# Side-chain requirements of an antibody Fv against a ribonuclease P protein

The surface covered by this antibody Fv spans helices, strands and loops of the ribonuclease P protein component from Chloroflexota. It mixes basic and acidic side chains with exposed backbone and nonpolar groups, among them a proline and a tryptophan.

Target sequence: MHKKHRLRANADIERLRREGRSQAHPLLVILMLPNDREISRFGFAVGRRIGNAARRNQIKRRMREAVRHRLARQEVSSGWDVLLIARRPIAEASYQQVDEAIGLLLRRAKLVNEGLL

Starting Fv: VH: DVQLQESGPSLVKPSQTLSLTCSVTGDSIRRGYWSWIRKFPGNRLEYMGYVRSLGRTKYNPSLKSRISITRDTSKNQYYLDLNSVTTEDTATYYCANLDRGYWGQGTLVTVSA VL: DIVLTQSPATLSVTPGNSVSLSCRASQSIADLLHWYQQKSHESPRLLIKYATTLQSGIPSRFSGSGSGTDFTLSINSVETEDFGMYFCQQSYKNPETFGGGTKLEIK

A model of the two together, with the target as the first chain:
Amino acid sequence: MHKKHRLRANADIERLRREGRSQAHPLLVILMLPNDREISRFGFAVGRRIGNAARRNQIKRRMREAVRHRLARQEVSSGWDVLLIARRPIAEASYQQVDEAIGLLLRRAKLVNEGLL
Amino acid sequence: DVQLQESGPSLVKPSQTLSLTCSVTGDSIRRGYWSWIRKFPGNRLEYMGYVRSLGRTKYNPSLKSRISITRDTSKNQYYLDLNSVTTEDTATYYCANLDRGYWGQGTLVTVSA
Amino acid sequence: DIVLTQSPATLSVTPGNSVSLSCRASQSIADLLHWYQQKSHESPRLLIKYATTLQSGIPSRFSGSGSGTDFTLSINSVETEDFGMYFCQQSYKNPETFGGGTKLEIK
Repeated sequence: MHKKHRLRANADIERLRREGRSQAHPLLVILMLPNDREISRFGFAVGRRIGNAARRNQIKRRMREAVRHRLARQEVSSGWDVLLIARRPIAEASYQQVDEAIGLLLRRAKLVNEGLL
Repeated sequence: DVQLQESGPSLVKPSQTLSLTCSVTGDSIRRGYWSWIRKFPGNRLEYMGYVRSLGRTKYNPSLKSRISITRDTSKNQYYLDLNSVTTEDTATYYCANLDRGYWGQGTLVTVSA
Repeated sequence: DIVLTQSPATLSVTPGNSVSLSCRASQSIADLLHWYQQKSHESPRLLIKYATTLQSGIPSRFSGSGSGTDFTLSINSVETEDFGMYFCQQSYKNPETFGGGTKLEIK
């Protein structure tokens, strides 16, 4: 995922956790807050209850890939800071299920660019 | 309690611009999706568009050339301008935040010579 | 545009009986289907979001089901306050659209 789309600063993540709007899906939660940038930024959180370090890293990579291909296709609206938080059931989900869940949450939040679709 | 209240003229002449104000109390319009919807005679509802953070908008393509939705966050108000109206634009106009389920009371606007 | 077709157009029911109202989308809209009630001289009232999620303050006799293209609003043991118009609305694709409504009336 391109550097410009990464949400990494602890202060930005903490502000998002404090002030962000949330929506839940069985596999994950989206937190979102408007930013003053030309681009949207994404962070990913996988808690220790989900699994061991290797499993958590695998889940995080899947979540990043689901966002990455949408960004590459210009399917994501600009101007949002977003944190995607894994919930326990994601540990048993396929990549396709994770990808579909992220797509649904982005649509619910109106973060989908609908130009050609 | 969140309240949305439409205000503006109830009668507009053809070819003029219909201008409405939505005044919001109990919540800030800085975040979320703040919409205009209209209800035609015969109970048909039409989504017109929204304004959101940073003043960004999305409009119903059927209205795209005629519609403008703007906001003033210091007054906690957002606005509808619909240009070049005809009698077919006669409807009850609602402001709404559909995600939160907030609706104004609606205001009937009649377009007539 | 995504067309939402509601049926029946009118549904007559005796209070205490249960009813189901149908909304069908012209294409899949996942679960981004919402239900509203509008009584005479009132603004629409959100009942159900995302096909199944009952909104705060809405009586538990209301429930929603379905996904994709076929959706149902159910009212268990209809009360006299439930009579009025019911609309479905999709937020899957711009422009958002509404169904034509179902009128629920006393039999």

All structures and outcomes described here are computed predictions, with no binding measurements behind them. Numbering is sequential along each chain. Binder residues are labelled heavy or light, and each candidate is compared with the baseline, the best design up to that point.

## 1. Heavy Ser53 to Met

Mutating heavy Ser53 to Met gives a candidate that greatly underperforms in silico. Serine rests against target Pro34, whereas methionine also reaches target Gly79 and Trp80. Heavy Arg52 loses its contact with that tryptophan, and heavy Arg31 its packing against target Leu33, suggesting that the longer side chain crowds its neighbours. Serine stays.

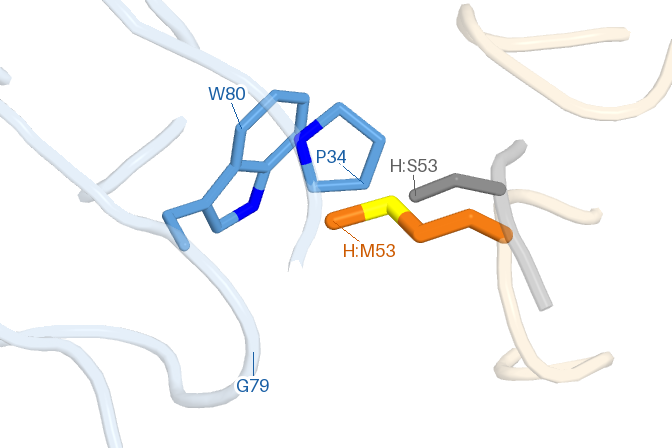
Heavy Ser53 to Met, with the old side chain gray, the new one orange, and target Pro34, Gly79 and Trp80 blue. These views use one predicted model apiece and draw its polar contacts as dashes; the text follows the consensus of the predictions, so the two can differ.

## 2. Heavy Leu54 to Arg

With heavy Leu54 changed to Arg, the candidate outperforms the baseline in silico and replaces it. Leucine simply lies against target Asp36. Arginine keeps that contact and hydrogen bonds to the backbone of target Asp36 and Arg37, although heavy Arg31 loses its bond to the backbone of target Glu19. A hydrogen bond donor probably suits this polar loop better than a hydrocarbon does.

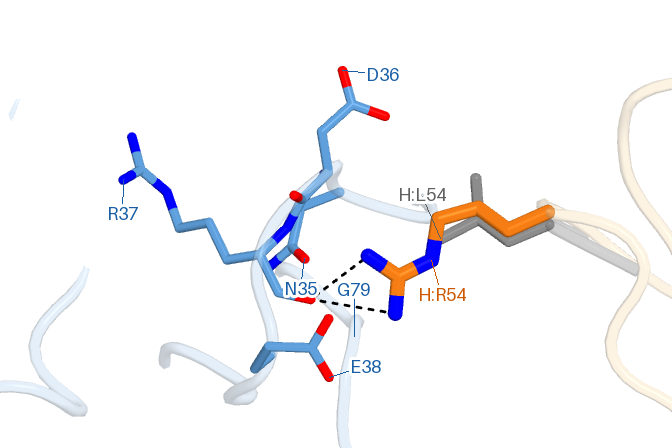
Heavy Leu54 to Arg beside target Asp36, Arg37 and Glu38.

## 3. Light Asn94 to Gly

Light Asn94 to Gly underperforms in silico and is dropped. The asparagine's backbone hydrogen bonds to target Glu114, which glycine only grazes. Although the bond belongs to the main chain, the side chain may help set the loop shape that presents it.

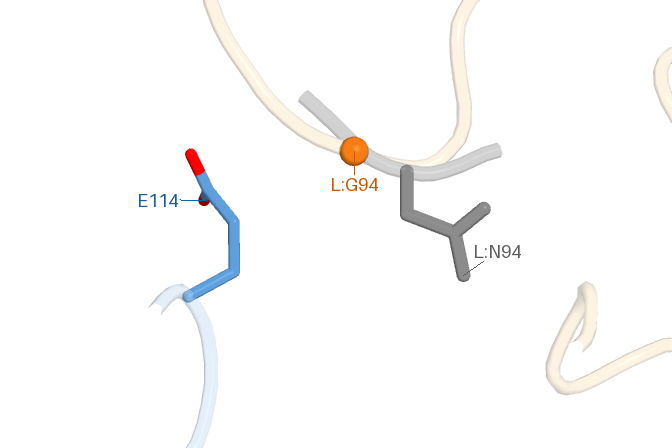
Light Asn94 to Gly beside target Glu114.

## 4. Heavy Asp99 to Ile, light Leu32 to Ile

Pairing heavy Asp99 to Ile with light Leu32 to Ile underperforms in silico, so neither is kept. In the baseline, the aspartate forms a salt bridge with target Arg21, and the leucine lies against target Arg107 and Arg108. The candidate docks differently, with heavy Ile99 at target Ser94 and light Ile32 at target Tyr95. Either mutation could contribute to the shift.

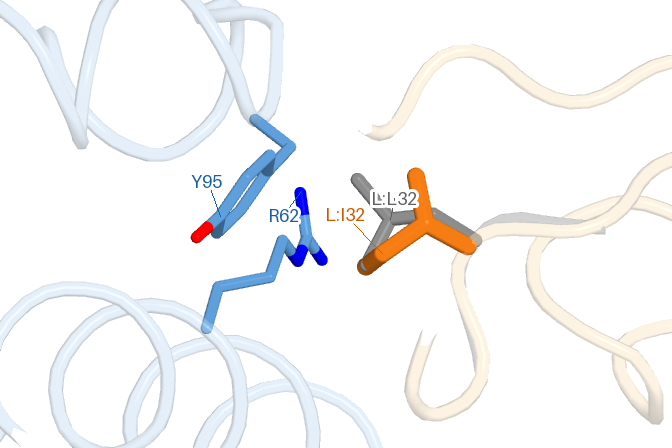
Light Leu32 to Ile near target Arg62 and Tyr95, with the old binder superimposed on the new pose.

## 5. Heavy Arg54 to Glu, light Leu32 to Glu, light Ser91 to Tyr

The combination of heavy Arg54 to Glu, light Leu32 to Glu and light Ser91 to Tyr underperforms in silico by a wide margin and is discarded. No reliable docking arrangement emerges, so the new contacts are unknown. Plausible liabilities include an acid facing target Asp36, lost nonpolar packing against target Arg107 and Arg108, and added bulk where serine just brushes target Lys110.

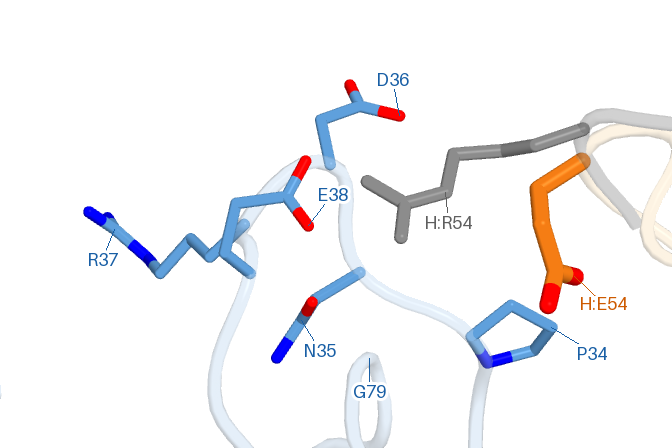
Heavy Arg54 to Glu near target Asp36, Arg37 and Glu38, with the candidate superimposed on the earlier pose.

## 6. Light Ala30 to Trp

Changing light Ala30 to Trp underperforms the baseline in silico. Alanine scarcely reaches target Leu104, while tryptophan spreads over target Gly103, Leu104 and Arg107. The added packing does not explain the poorer result, and alanine is retained.

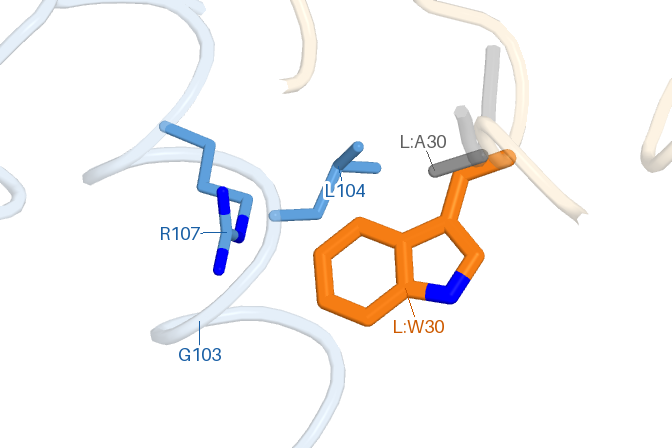
Light Ala30 to Trp beside target Gly103, Leu104 and Arg107.

## 7. Heavy Tyr33 to Pro

The candidate carrying heavy Tyr33 to Pro underperforms in silico and is set aside. Tyrosine contacts target Trp80 and Lys110 and hydrogen bonds to the backbone of target Ala109. Proline keeps only the lysine contact. Heavy Arg52 picks up backbone bonds to target Ala109 and Lys110, but these apparently cannot make up for the aromatic ring.

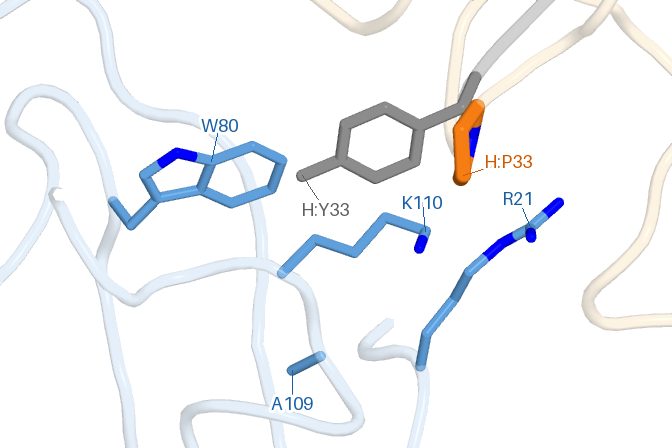
Heavy Tyr33 to Pro among target Trp80, Ala109 and Lys110.

## 8. Heavy Arg54 to Gln

Heavy Arg54 to Gln roughly matches the baseline in silico. Glutamine bonds to the backbone of target Asn35 in place of Asp36 and Arg37. This suggests that hydrogen bonding to the loop matters more here than positive charge. With no clear gain, arginine remains.

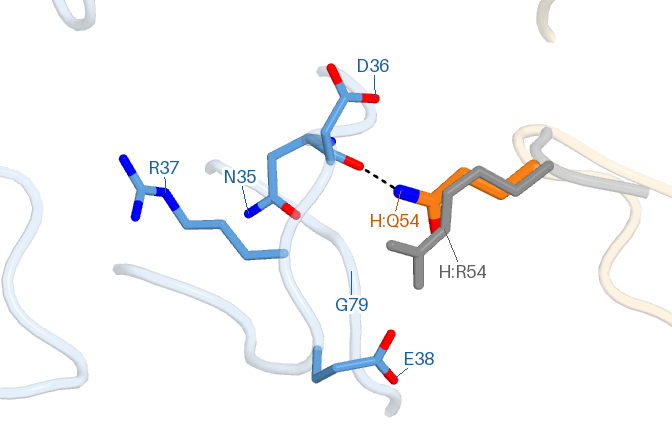
Heavy Arg54 to Gln beside target Asn35, Asp36 and Arg37.

## 9. Heavy Asp99 to Thr

On its own, heavy Asp99 to Thr severely underperforms in silico. The salt bridge to target Arg21 disappears, and threonine makes only glancing contact with target Lys110. An acid appears important near these basic residues, and aspartate is kept.

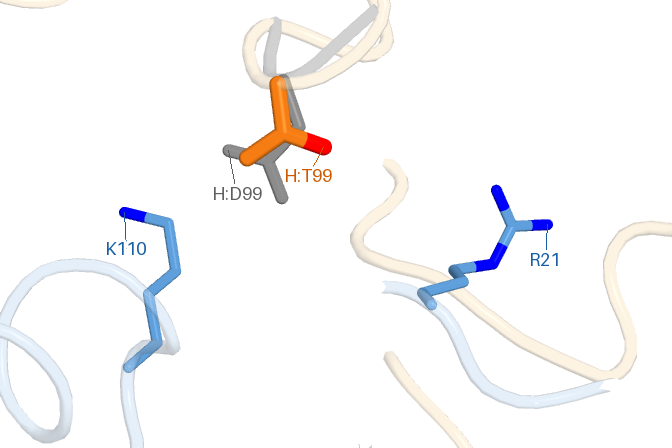
Heavy Asp99 to Thr near target Arg21 and Lys110.

## 10. Heavy Arg56 to Tyr, light Asp31 to Phe

Together, heavy Arg56 to Tyr and light Asp31 to Phe greatly underperform in silico, leaving the baseline unchanged. The arginine hydrogen bonds to the backbone of target Ser78, while the aspartate touches target Leu104 and pairs with target Arg108. With aromatic rings in their place, the Fv cannot be positioned with confidence. Losing either polar interaction might be responsible.

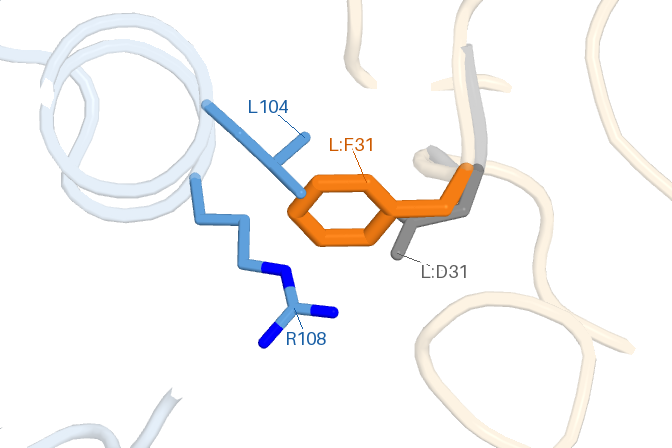
Light Asp31 to Phe near target Leu104 and Arg108, with the candidate superimposed on the earlier pose.

## 11. Light Asn94 to Tyr

When light Asn94 is mutated to Tyr, the design underperforms in silico. Tyrosine leans against target Glu114, but the backbone hydrogen bond is gone. Glycine and tyrosine both lose this bond despite their very different sizes, which supports a role in loop geometry for the retained asparagine.

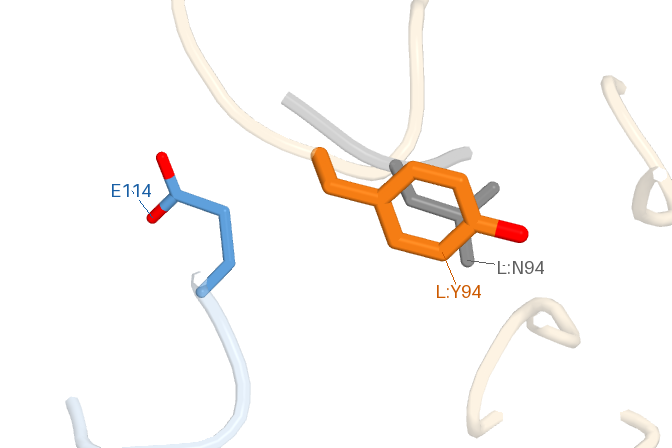
Light Asn94 to Tyr beside target Glu114.

## 12. Heavy Tyr33 to Gln, heavy Asp99 to Ser

A candidate with heavy Tyr33 to Gln and heavy Asp99 to Ser underperforms sharply in silico and is not adopted. It yields no dependable model of the complex. The mutations remove both the ring against target Trp80 and Lys110 and the acid paired with target Arg21. Earlier single mutations suggest that both losses could matter.

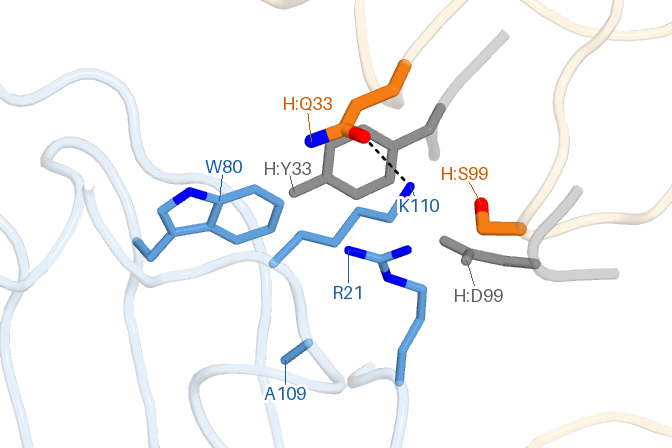
Heavy Tyr33 to Gln and heavy Asp99 to Ser with target Arg21, Trp80 and Lys110.

## 13. Heavy Lys58 to Val, light Tyr50 to Trp

Heavy Lys58 to Val with light Tyr50 to Trp performs about level with the baseline in silico, and neither is carried forward. Valine gives up a marginal contact with target Glu114. Tryptophan preserves the packing against target Gln23 and Arg108 without tyrosine's hydrogen bond to Gln23. That bond may be dispensable, unless the mutations offset each other.

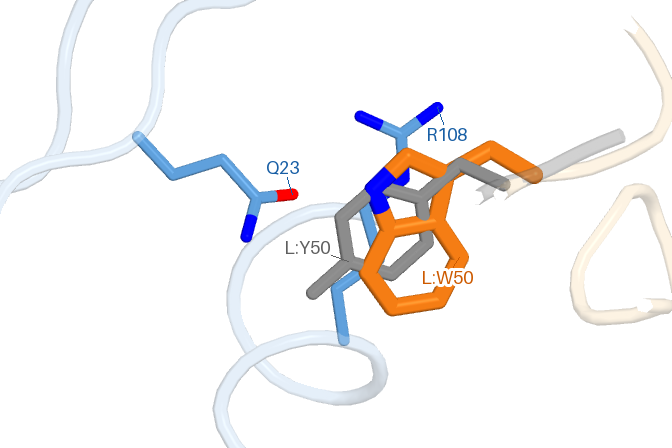
Light Tyr50 to Trp beside target Gln23 and Arg108.

## 14. Heavy Tyr33 to Phe, light Tyr50 to Phe

Mutating heavy Tyr33 to Phe and light Tyr50 to Phe outperforms in silico, establishing a new baseline. Removing the hydroxyls costs the hydrogen bonds to target Ala109 and Gln23. Yet heavy Phe33 still meets target Trp80 and Lys110, and light Phe50 still meets target Gln23 and Arg108. Heavy Asp99 also gains a salt bridge to target Lys110. Ring packing seems to be the useful feature, though neither mutation can be credited separately.

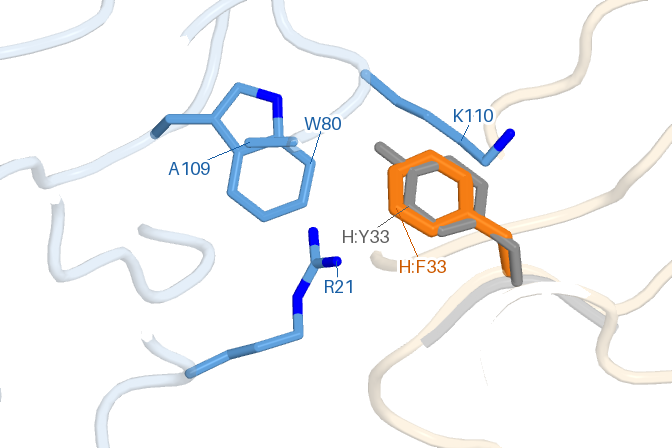
Heavy Tyr33 to Phe among target Trp80, Ala109 and Lys110.

## 15. Heavy Arg31 to Phe, Phe33 to Ala and Ser53 to Tyr

Introduced together in the heavy chain, Arg31 to Phe, Phe33 to Ala and Ser53 to Tyr underperform in silico and are dropped. Heavy Phe31 still touches target Pro34 but lacks arginine's salt bridge to target Glu19, and heavy Ala33 no longer reaches target Trp80. Heavy Tyr53 adds contact with that tryptophan and a hydrogen bond to target Asp36, apparently without compensating for the losses.

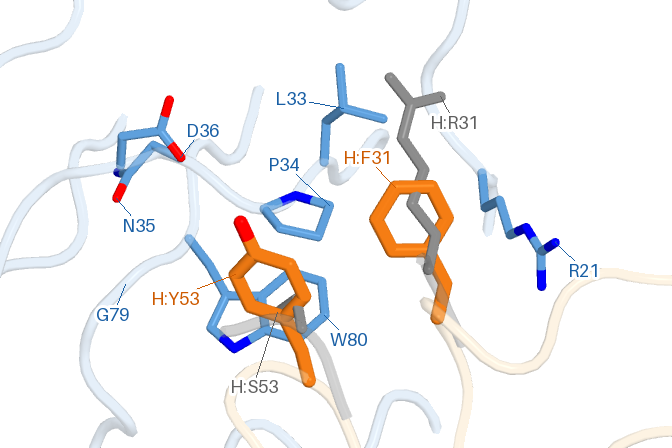
Heavy Arg31 to Phe and heavy Ser53 to Tyr near target Pro34, Asp36 and Trp80.

## 16. Heavy Gly32 to Asp, Gly55 to Asn and Asp99 to Glu

The heavy-chain mutations Gly32 to Asp, Gly55 to Asn and Asp99 to Glu jointly outperform in silico, and all enter the baseline. Neither glycine has a stable target contact. Heavy Asp32 now forms a salt bridge with target Arg21, as does the unchanged heavy Asp27, while heavy Asn55 stays unengaged. Heavy Glu99 lies against target Lys110 without aspartate's salt bridge. Better charge matching around target Arg21 is a plausible cause, but no mutation is isolated.

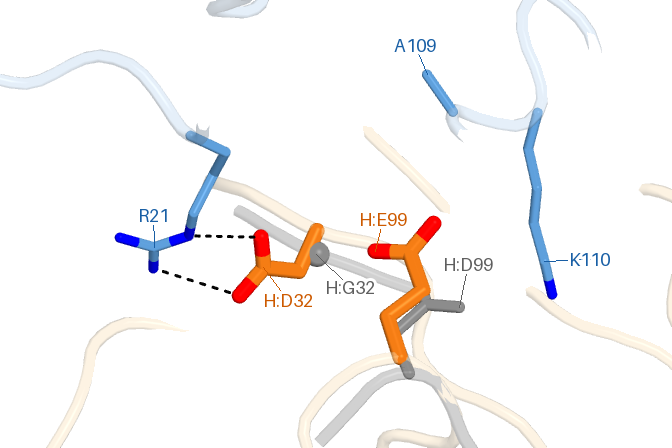
Heavy Asp99 to Glu and heavy Gly32 to Asp near target Arg21, Ala109 and Lys110.

## 17. Heavy Arg56 to Asn, light Leu32 to Glu, light Tyr92 to Trp

Combining heavy Arg56 to Asn, light Leu32 to Glu and light Tyr92 to Trp greatly underperforms in silico, so the baseline stands. Asparagine loses arginine's salt bridge to target Glu38 and its hydrogen bond to target Ser78. Light Glu32 exchanges packing against target Arg107 and Arg108 for a salt bridge to the former, while light Trp92 preserves tyrosine's contacts with target Arg107. The first two mutations therefore seem the likelier causes.

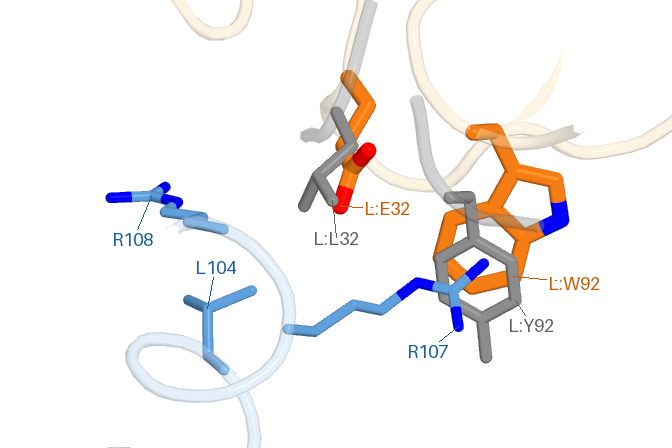
Light Leu32 to Glu and light Tyr92 to Trp beside target Leu104, Arg107 and Arg108.

## 18. Heavy Arg56 to Asn, light Phe50 to Tyr

Heavy Arg56 to Asn, paired with light Phe50 to Tyr, underperforms in silico by a large margin and is rejected. Tyrosine restores the hydrogen bond to target Gln23, but asparagine again leaves target Glu38 and Ser78, and heavy Phe33 loses target Trp80. Since earlier baselines accommodate this tyrosine, removal of the arginine is the more probable cause, though it is never tested alone.

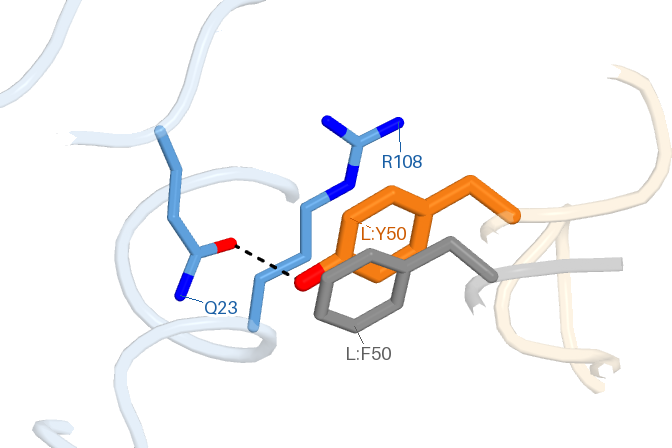
Light Phe50 to Tyr beside target Gln23 and Arg108.

## The resulting design and the target's preferences

Candidate 16 is the best overall and far outperforms the starting Fv in silico. It carries heavy Gly32 to Asp, Tyr33 to Phe, Leu54 to Arg, Gly55 to Asn and Asp99 to Glu, together with light Tyr50 to Phe. Its interface is predicted with confidence.

Final Fv: VH: DVQLQESGPSLVKPSQTLSLTCSVTGDSIRRDFWSWIRKFPGNRLEYMGYVRSRNRTKYNPSLKSRISITRDTSKNQYYLDLNSVTTEDTATYYCANLERGYWGQGTLVTVSA VL: DIVLTQSPATLSVTPGNSVSLSCRASQSIADLLHWYQQKSHESPRLLIKFATTLQSGIPSRFSGSGSGTDFTLSINSVETEDFGMYFCQQSYKNPETFGGGTKLEIK

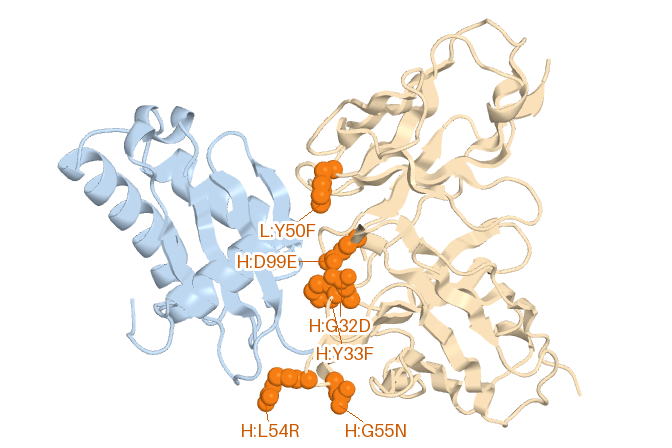
The whole final complex, with the target pale blue, the binder pale orange and side chains that differ from the start as orange spheres.

In the heavy chain, the predictions favor charge matched to each local patch. Acids at 27, 32 and 99 face target Arg21 and Lys110, while arginine at 56 engages target Glu38 and Ser78. Heavy 54 is best served by a hydrogen bond donor, arginine or glutamine, for the loop around target Asp36. Aromatic rings are favored at heavy 33, against target Trp80 and Lys110, and at light 50, against target Gln23 and Arg108, with no apparent need for a hydroxyl.

The rest of the modelled light-chain interface sets Asp31, Leu32 and Tyr92 against the helix bearing target Arg107 and Arg108, with light Asn94 at target Glu114 and light Glu96 at target Lys110. Of these, only the asparagine is tested in isolation. The predictions argue against bulk at heavy 53 or light 30, against glycine or tyrosine at light 94, and against giving up the ring at heavy 33, the acid at heavy 99 or, on the evidence of combined mutations, the arginine at heavy 56 and the leucine at light 32.